# Fitting a nanobody around a tryptophan on a bacterial glyoxalase

A tryptophan sits partway along one helix of this bacterial glyoxalase, with small alanines around it and a lysine toward either end. That helix and the neighbouring strands and loops made up the site for a nanobody (VHH).

Target sequence: MTEKKRPSKSHVAFEAKNKKQVDAWYKAALKAGAKDNGGPGYRTEYWPGYYAAFVYDPDGHNIEVVWWDYSKVAKKRK

Starting nanobody: QVQLAESGGGLVQPGGSLRLSCSASGGDSIIYYMGWYRQAPGKQRELVASIFGYGIPITNYADSVKGRFTISRDNVEKRVYLEMNNLKPEDTAVYYCNADTVDGEYWGQGTQVTVSS

Co-folded model of the target and the binder:
């Protein structure tokens, strides 16, 4: 068993401007050696347009990128 | 589109040092990942070192270079560096810069590193 485990206390989140940024971030993070902690997708249990991906960095920190997709909530009347 | 340019290769004696540089230019894409790969004659291309620099830096190294090579990145100038110390003949290869961006993956043309007595 490794001496380093995923720290449950550390979670850092960054905002993306669109879905493509979340998707590309996740792919690049895994390529760089991060561990998967949840692929890109909507997390509607948090908020209807919450689109996010999660990885663990090599030190076990939970790193997240989120896009707030306002098109998934009620649109303003025209 | 993003263009990658490597520099810093050359001929060096065993135990010597070199510093490779890779500059990314063109395009407006966010560059999430930059890395160094190498290919020796008759071998497949292999990852040497990589750095992921959106938010918290993530670095990875091939086991054969740990403790001898250091990757670093300048996000403002979109550059990545590879400090190569205690070079060995088995480090002889063409070194390629690689970047993953929002718009795709890009490769440099390569720079030759030769370690020979």
């Amino acid at each position: 068993m490794t001496e380093k485990k995923r720290p449950s206390k550390s979670h850092v989140a960054f905002e993306a401007k669109n879905k493509k940024q979340v998707d590309a971030w996740y792919k690049a993070a895994l390529k760089a050696g991060a561990k998967d902690n949840g692929g890109p997708g909507y997390r509607t249990e948090y908020w209807p347009g919450y689109y996010a991906a999660f990885v663990y960095d090599p030190d076990g920190h939970n790193i997240e990128v989120v896009w707030w997709d306002y098109s998934k909530v009620a649109k303003k009347r025209k | 589109q993003v263009q990658l340019a490597e520099s810093g290769g050359g001929l060096v004696q065993p135990g010597g040092s070199l510093r490779l540089s890779c500059s990314a230019s063109g395009g407006d894409s966010i560059i999430y990942y930059m890395g160094w790969y190498r290919q020796a004659p008759g071998k497949q291309r292999e990852l040497v070192a990589s750095i992921f620099g959106y938010g918290i830096p993530i670095t990875n190294y091939a086991d054969s270079v740990k403790g001898r090579f250091t990757i670093s990145r300048d996000n403002v100038e979109k550059r990545v560096y590879l400090e190569m110390n205690n070079l060995k003949p088995e480090d002889t290869a063409v070194y390629y810069c690689n970047a993953d961006t929002v718009d795709g993956e890009y490769w440099g043309q390569g720079t030759q590193v030769t370690v020979s007595s």

Nothing here was measured: the structures were predicted, and every verdict on binding was computed from them. Residues are numbered sequentially along each chain, not by an antibody scheme.

At the start, the nanobody's CDR1 and CDR2 covered the target's Trp25 and nearby alanines, while acidic residues in CDR3 paired with target Lys20 and Lys31. Every swap below was in the nanobody, and each mutant was compared with the parent, the best design up to that point.

## The helix from Lys20 to Ala32

The first mutant, p.Pro57Thr in CDR2 with p.Asp103Asn in CDR3, was predicted to stabilize the complex. Position 57 had no lasting contact with the target before or after. Asn103 replaced a salt bridge to target Lys20 with a hydrogen bond, suggesting that a neutral partner was enough there. Both swaps were carried forward.

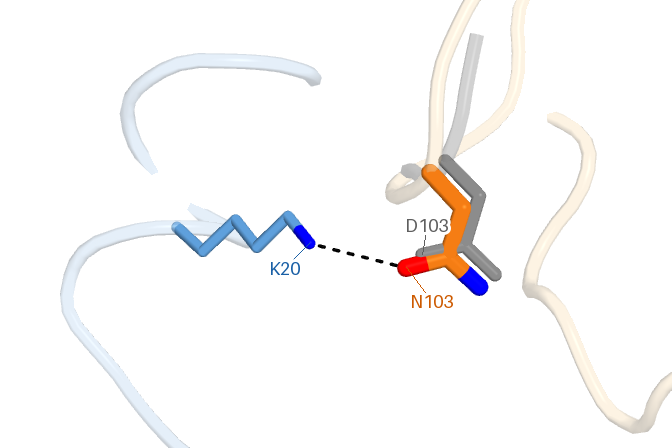
The p.Asp103Asn swap beside target Lys20, with the old side chain in gray, the new one in orange and target residues in blue. Here and below, any dashes link polar atoms that lie close in one sampled model; only those that persist from model to model count as bonds in the text.

Combining p.Phe52Leu with p.Thr101Asp left predicted binding about the same. The smaller Leu52 kept target Ala28 and Ala29 but let go of Trp25 and Ala32, while position 101 only grazed Ala24. New contacts at target Phe14, Ala24 and Asp57 may have offset the losses, and the parent stayed.

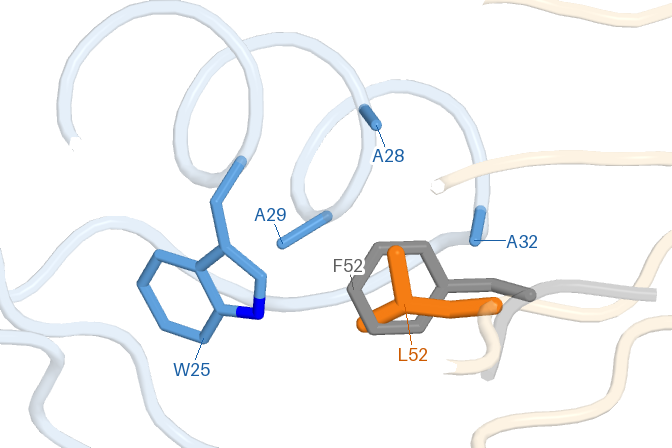
The p.Phe52Leu swap with target Trp25, Ala28, Ala29 and Ala32.

Together, p.Ile30Ser, p.Tyr32Trp, p.Tyr33Phe and p.Ile56Lys were predicted to destabilize the complex severely. No reliable pose emerged. The parent's Ile30, Tyr32 and Tyr33 had lined the helix, and its Ile56 had rested on target Ile63, an unlikely partner for a charged lysine. Any of the swaps could have been responsible.

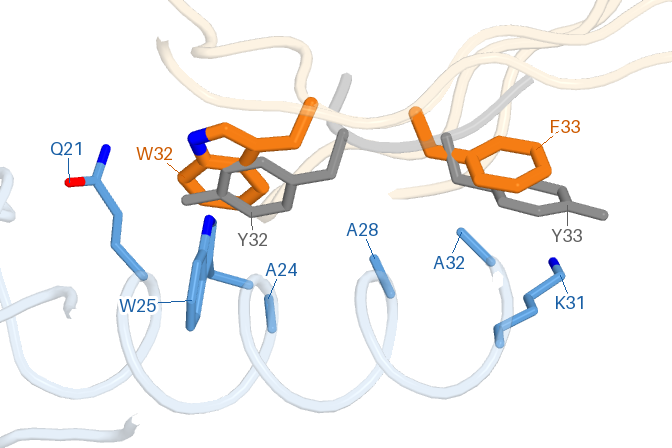
The p.Tyr32Trp and p.Tyr33Phe swaps with target Gln21, Ala24, Trp25, Ala28, Lys31 and Ala32.

With p.Tyr33Trp, p.Ile56Val and p.Val102Asn, predicted binding fell sharply. Again, the nanobody could not be placed with confidence. Tryptophan may have been too bulky where Tyr33 had met target Lys31 and Ala32, or asparagine too polar where Val102 had leaned on Lys20 and Gln21.

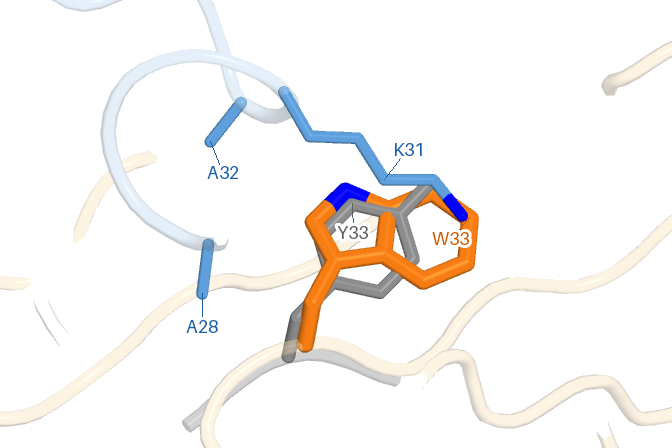
The p.Tyr33Trp swap with target Ala28, Lys31 and Ala32.

The trio p.Tyr32Val, p.Ile56Val and p.Asn98Glu was predicted to diminish binding. The nanobody's Tyr32 had covered target Ala24, Trp25 and Ala28 and hydrogen-bonded to the Gln21 backbone, whereas valine reached only Ala28. Glu98 gained a salt bridge to target Lys31 and Val56 added Phe14, but these apparently did not compensate.

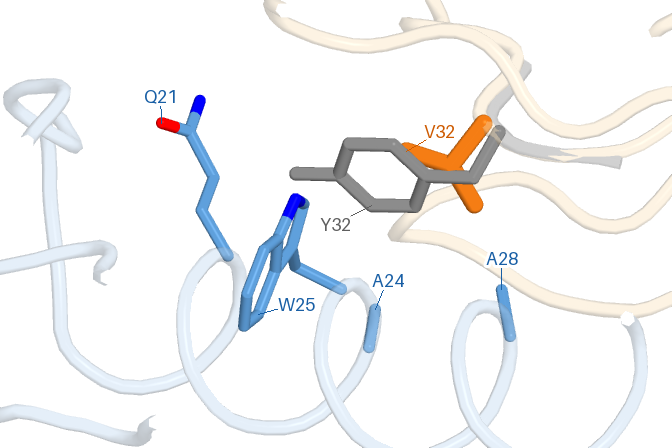
The p.Tyr32Val swap with target Gln21, Ala24, Trp25 and Ala28.

Pairing p.Tyr32Leu with p.Val102Ala was predicted to destabilize the complex. Leu32 held target Ala24 and Ala28 but lost Trp25 and the Gln21 backbone bond, and Ala102 only brushed Lys20 and Gln21. Shrinking both side chains may have left this end of the helix too bare.

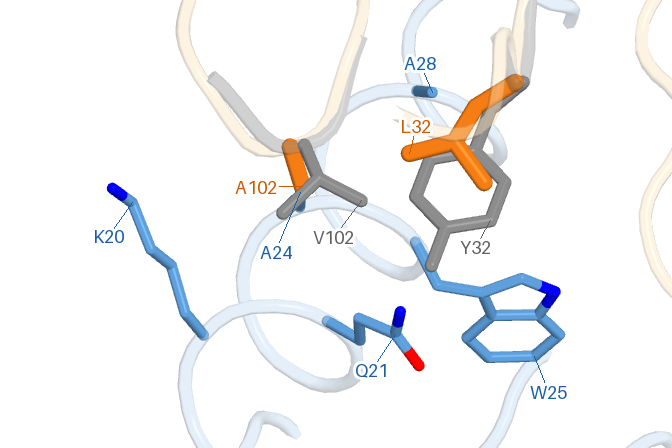
The p.Tyr32Leu and p.Val102Ala swaps with target Lys20, Gln21, Ala24, Trp25 and Ala28.

## Phe14, Glu15 and the adjoining helix

For p.Tyr32His with p.Gly55Ile, the prediction was greatly diminished binding. No trustworthy pose remained to explain it. Histidine is shorter and more polar than the tyrosine that had spanned the helix, and branched isoleucine may have strained CDR2 where glycine had skimmed target Phe14.

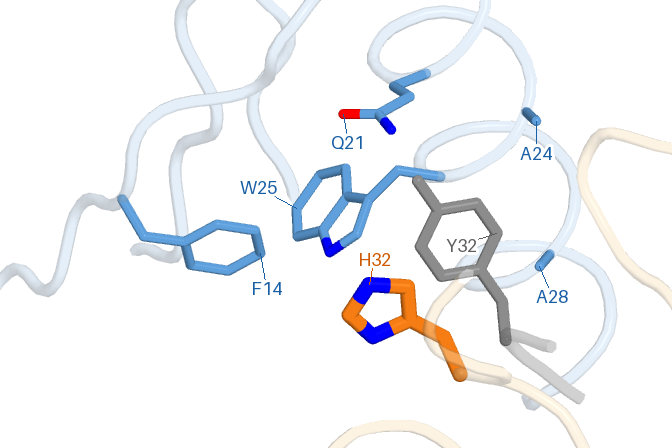
The p.Tyr32His swap with target Phe14, Gln21, Ala24, Trp25 and Ala28.

A mutant carrying p.Phe52Leu, p.Gly53Thr, p.Gly55Arg and p.Thr101Asp was predicted to boost binding. Arg55 lay against target Phe14 and hydrogen-bonded to the Glu15 backbone, which the nanobody's Tyr54 released. Arginine suits such a spot, with a long stem for the ring and a polar tip for the backbone.

The swaps at 52 and 101 had been neutral as a pair, which pointed to the glycine replacements, although Thr53 had no persistent target contact. This became the parent, even though its Tyr32 had lost the bond to target Gln21.

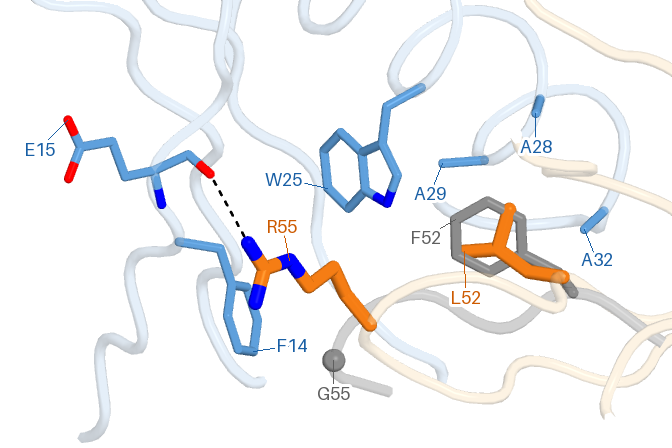
The p.Phe52Leu and p.Gly55Arg swaps with target Phe14, Glu15, Trp25, Ala28, Ala29 and Ala32.

The set p.Tyr32Phe, p.Tyr33Arg, p.Ile56Met and p.Asp101Glu was predicted to destabilize the complex greatly. Phe32 covered more of the helix, but Arg33 brought a positive charge close to target Lys31, which lost its hydrogen bond from the nanobody's Asn98. Repulsion was a plausible cause, though Met56 also gave up target Phe14. Glu101 stayed peripheral.

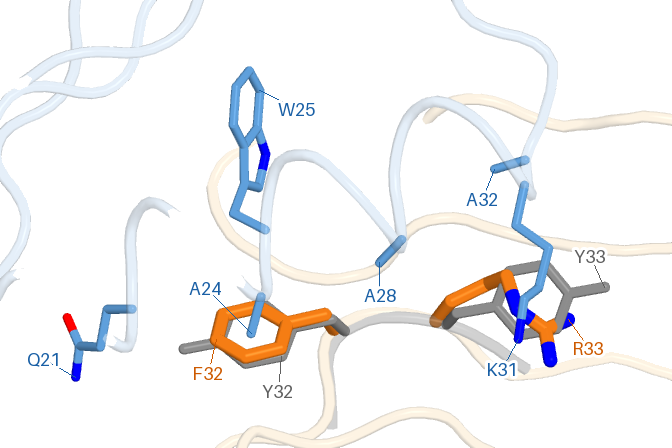
The p.Tyr32Phe and p.Tyr33Arg swaps with target Gln21, Ala24, Trp25, Ala28, Lys31 and Ala32.

Next came p.Ile30Pro, p.Tyr32Leu and p.Ile56Val, which were predicted to stabilize the complex. Each new residue touched less: Pro30 left the target, Leu32 kept only Ala24, and Val56 only Ile63. However, the nanobody's Leu52 now reached target Trp25, and Tyr54 settled against Phe14 and Gln21.

The smaller side chains may have let CDR2 seat better. Leu32 and Val56 had each appeared in weaker mutants, so their value probably depended on their neighbours. All three swaps entered the parent.

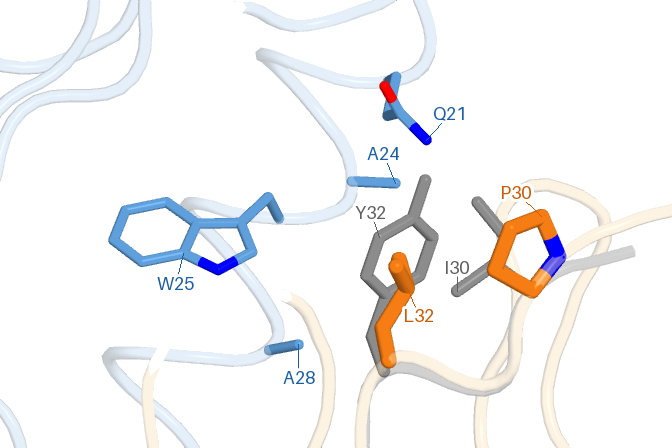
The p.Tyr32Leu and p.Ile30Pro swaps with target Gln21, Ala24, Trp25 and Ala28.

## Lys31 and the nearby loops

Predicted binding dropped steeply with p.Ile58Leu, p.Asn98Ser, p.Asp100Ser and p.Asn103Ser. The short serines gave up the hydrogen bond and salt bridge that positions 98 and 100 had made to target Lys31, along with the bond from 103 to Lys20. Leu58 also traded target Ala32 and Pro58 for Ala34. Stripping so many polar partners from the lysines was probably costly.

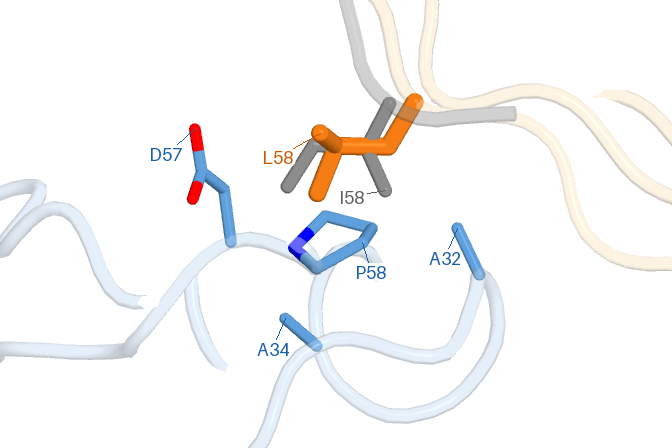
The p.Ile58Leu swap with target Ala32, Ala34, Asp57 and Pro58.

Introducing p.Tyr33Arg with p.Val102Ser was predicted to diminish binding. As before, Arg33 sat near the like charge of target Lys31, and the bond from the nanobody's Asn98 vanished. That repetition supported repulsion, but Ser102 also loosened valine's hold on target Lys20, Gln21 and Ala24.

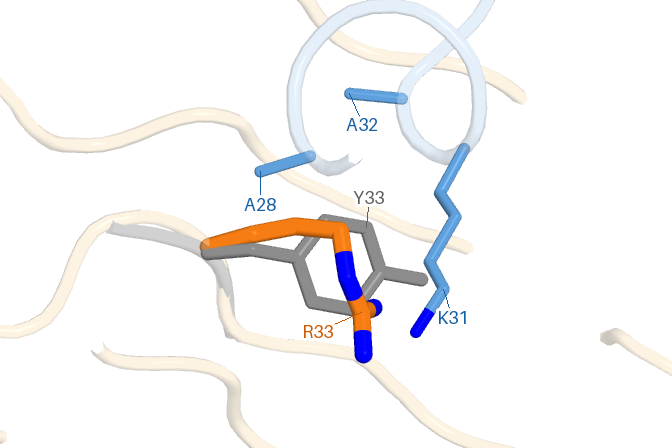
The p.Tyr33Arg swap with target Ala28, Lys31 and Ala32.

## Around Trp25 and the alanines

Four conservative swaps, p.Leu32Ile, p.Ser50Ala, p.Val56Leu and p.Thr59Ser, were predicted to destabilize the complex markedly. Ile32 added target Ala28 and Leu56 added Asp57, while positions 50 and 59 had been marginal to begin with. Yet the nanobody's Leu52 lost target Trp25, and Tyr54 lost Phe14 and Gln21. Small shape changes seemed enough to unseat CDR2.

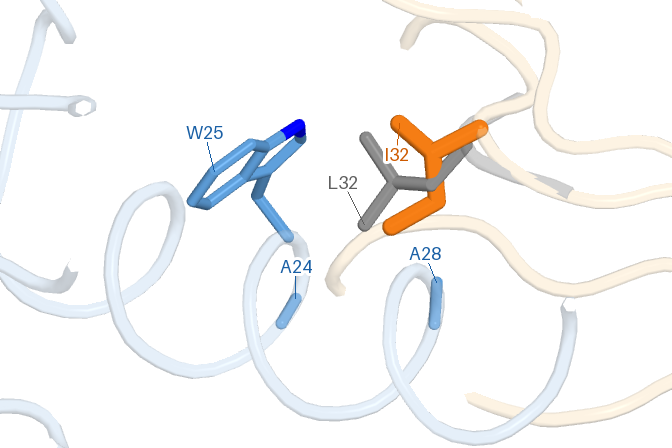
The p.Leu32Ile swap with target Ala24, Trp25 and Ala28.

The combination of p.Leu32Arg, p.Ser50Ile, p.Tyr54Asn and p.Ile58Thr was predicted to diminish binding drastically. The modelled nanobody moved to another patch, around target Glu45, Trp47 and Trp68. Its Tyr54 had lain against target Phe14, Gln21 and Trp25, hydrogen-bonding to the latter two. Losing that ring while making positions 32 and 58 polar likely spoiled the original fit.

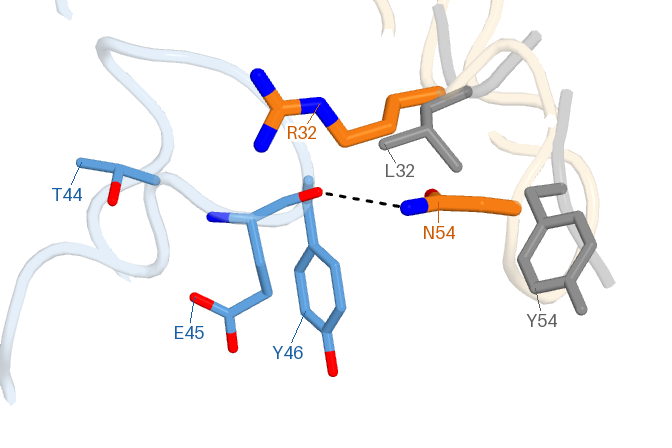
The p.Tyr54Asn and p.Leu32Arg swaps with target Thr44, Glu45 and Tyr46, showing the old binder laid onto the new pose.

A large predicted loss of binding followed p.Ser50Gln, p.Leu52Arg, p.Arg55Glu and p.Val102Thr. No dependable pose was found. Arg52 would have put a charge against the nonpolar target Trp25, Ala28 and Ala29, and Glu55 lacked arginine's hydrogen-bond donors for the Glu15 backbone.

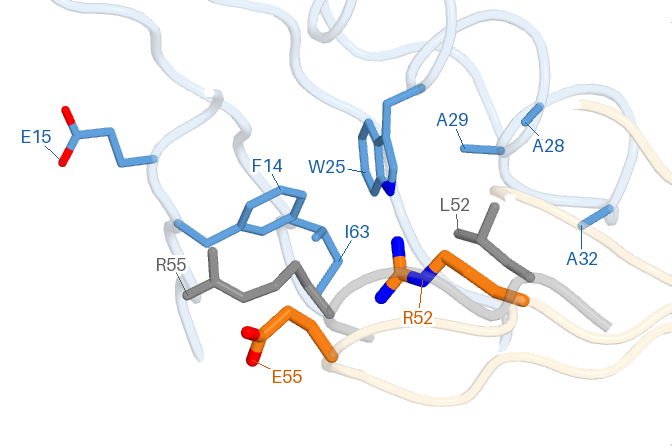
The p.Leu52Arg and p.Arg55Glu swaps with target Phe14, Glu15, Trp25, Ala28, Ala29, Ala32 and Ile63, showing the mutant laid onto the earlier design's pose.

The pair p.Leu32Glu and p.Thr59Gly was predicted to destabilize the complex strongly. Its placement was too uncertain to read. Glutamate would be a poor match for target Ala24, where leucine had rested, and glycine may have loosened CDR2 near target Ala32.

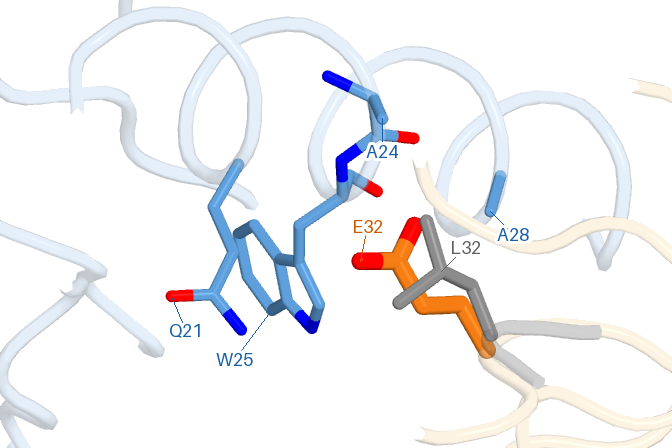
The p.Leu32Glu swap with target Gln21, Ala24, Trp25 and Ala28.

Adding rings through p.Leu52Phe and p.Ile58Phe was predicted to diminish binding. Both touched more of the target, Phe52 adding Ala32 and Phe58 adding Ala29 and Ala34. But the nanobody's Tyr54 lost target Phe14, Gln21 and its backbone bond to Trp25, so the combined bulk may have displaced it.

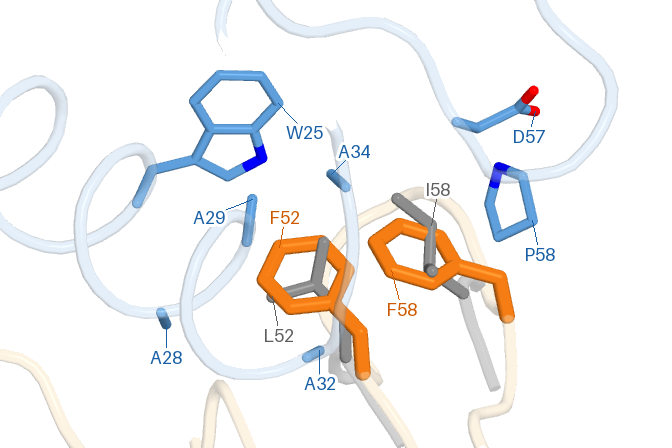
The p.Ile58Phe and p.Leu52Phe swaps with target Trp25, Ala28, Ala29, Ala32, Ala34, Asp57 and Pro58.

With p.Ser50Asn and p.Asp100Asn, predicted binding was essentially unchanged. Asn100 exchanged a salt bridge to target Lys31 for a hydrogen bond, while Asn50 bonded to that lysine's backbone and met Ala32. The changes may have cancelled, and the parent was retained.

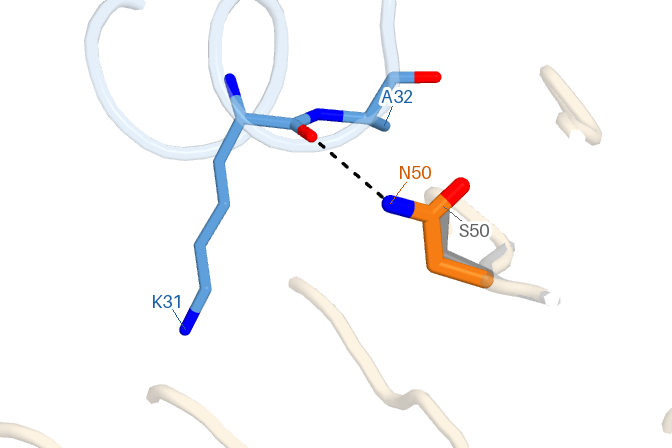
The p.Ser50Asn swap with target Lys31 and Ala32.

## What this surface wants

The best design carried p.Ile30Pro, p.Tyr32Leu, p.Phe52Leu, p.Gly53Thr, p.Gly55Arg, p.Ile56Val, p.Pro57Thr, p.Thr101Asp and p.Asp103Asn. It was predicted to bind far better than the starting nanobody, with a confidently modelled interface.

Final nanobody: QVQLAESGGGLVQPGGSLRLSCSASGGDSPILYMGWYRQAPGKQRELVASILTYRVTITNYADSVKGRFTISRDNVEKRVYLEMNNLKPEDTAVYYCNADDVNGEYWGQGTQVTVSS

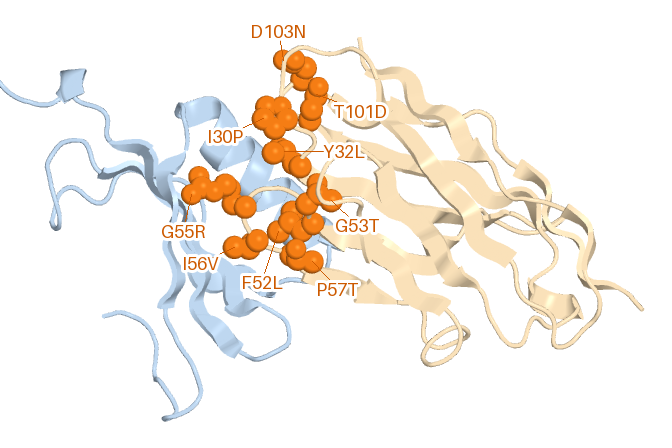
The whole final complex, with the target in pale blue, the nanobody in pale orange and side chains that differ from the start as orange spheres.

Because swaps always came in groups, the lessons are inferences. The predictions favored a closely seated CDR2, with Tyr54 against target Phe14, Gln21 and Trp25, and Arg55 reaching Phe14 and the Glu15 backbone. Around these they favored modest aliphatic side chains: Leu32 on target Ala24, Leu52 on Trp25, Ala28 and Ala29, Val56 on Ile63, Ile58 on Ala32, Asp57 and Pro58, and Val102 on Lys20, Gln21 and Ala24.

The target's lysines were best served by polar partners long enough to reach them, though not necessarily charged ones. The nanobody's Asn103 met Lys20, while Asn98, Asp100 and Glu105 met Lys31, with Tyr33 alongside.

The predictions disfavored positive charge beside target Lys31, charged side chains over the nonpolar helix face, and short serines opposite the lysines. They also disfavored added bulk that gained local contacts while drawing the nanobody's Tyr54 away from target Phe14 and Gln21.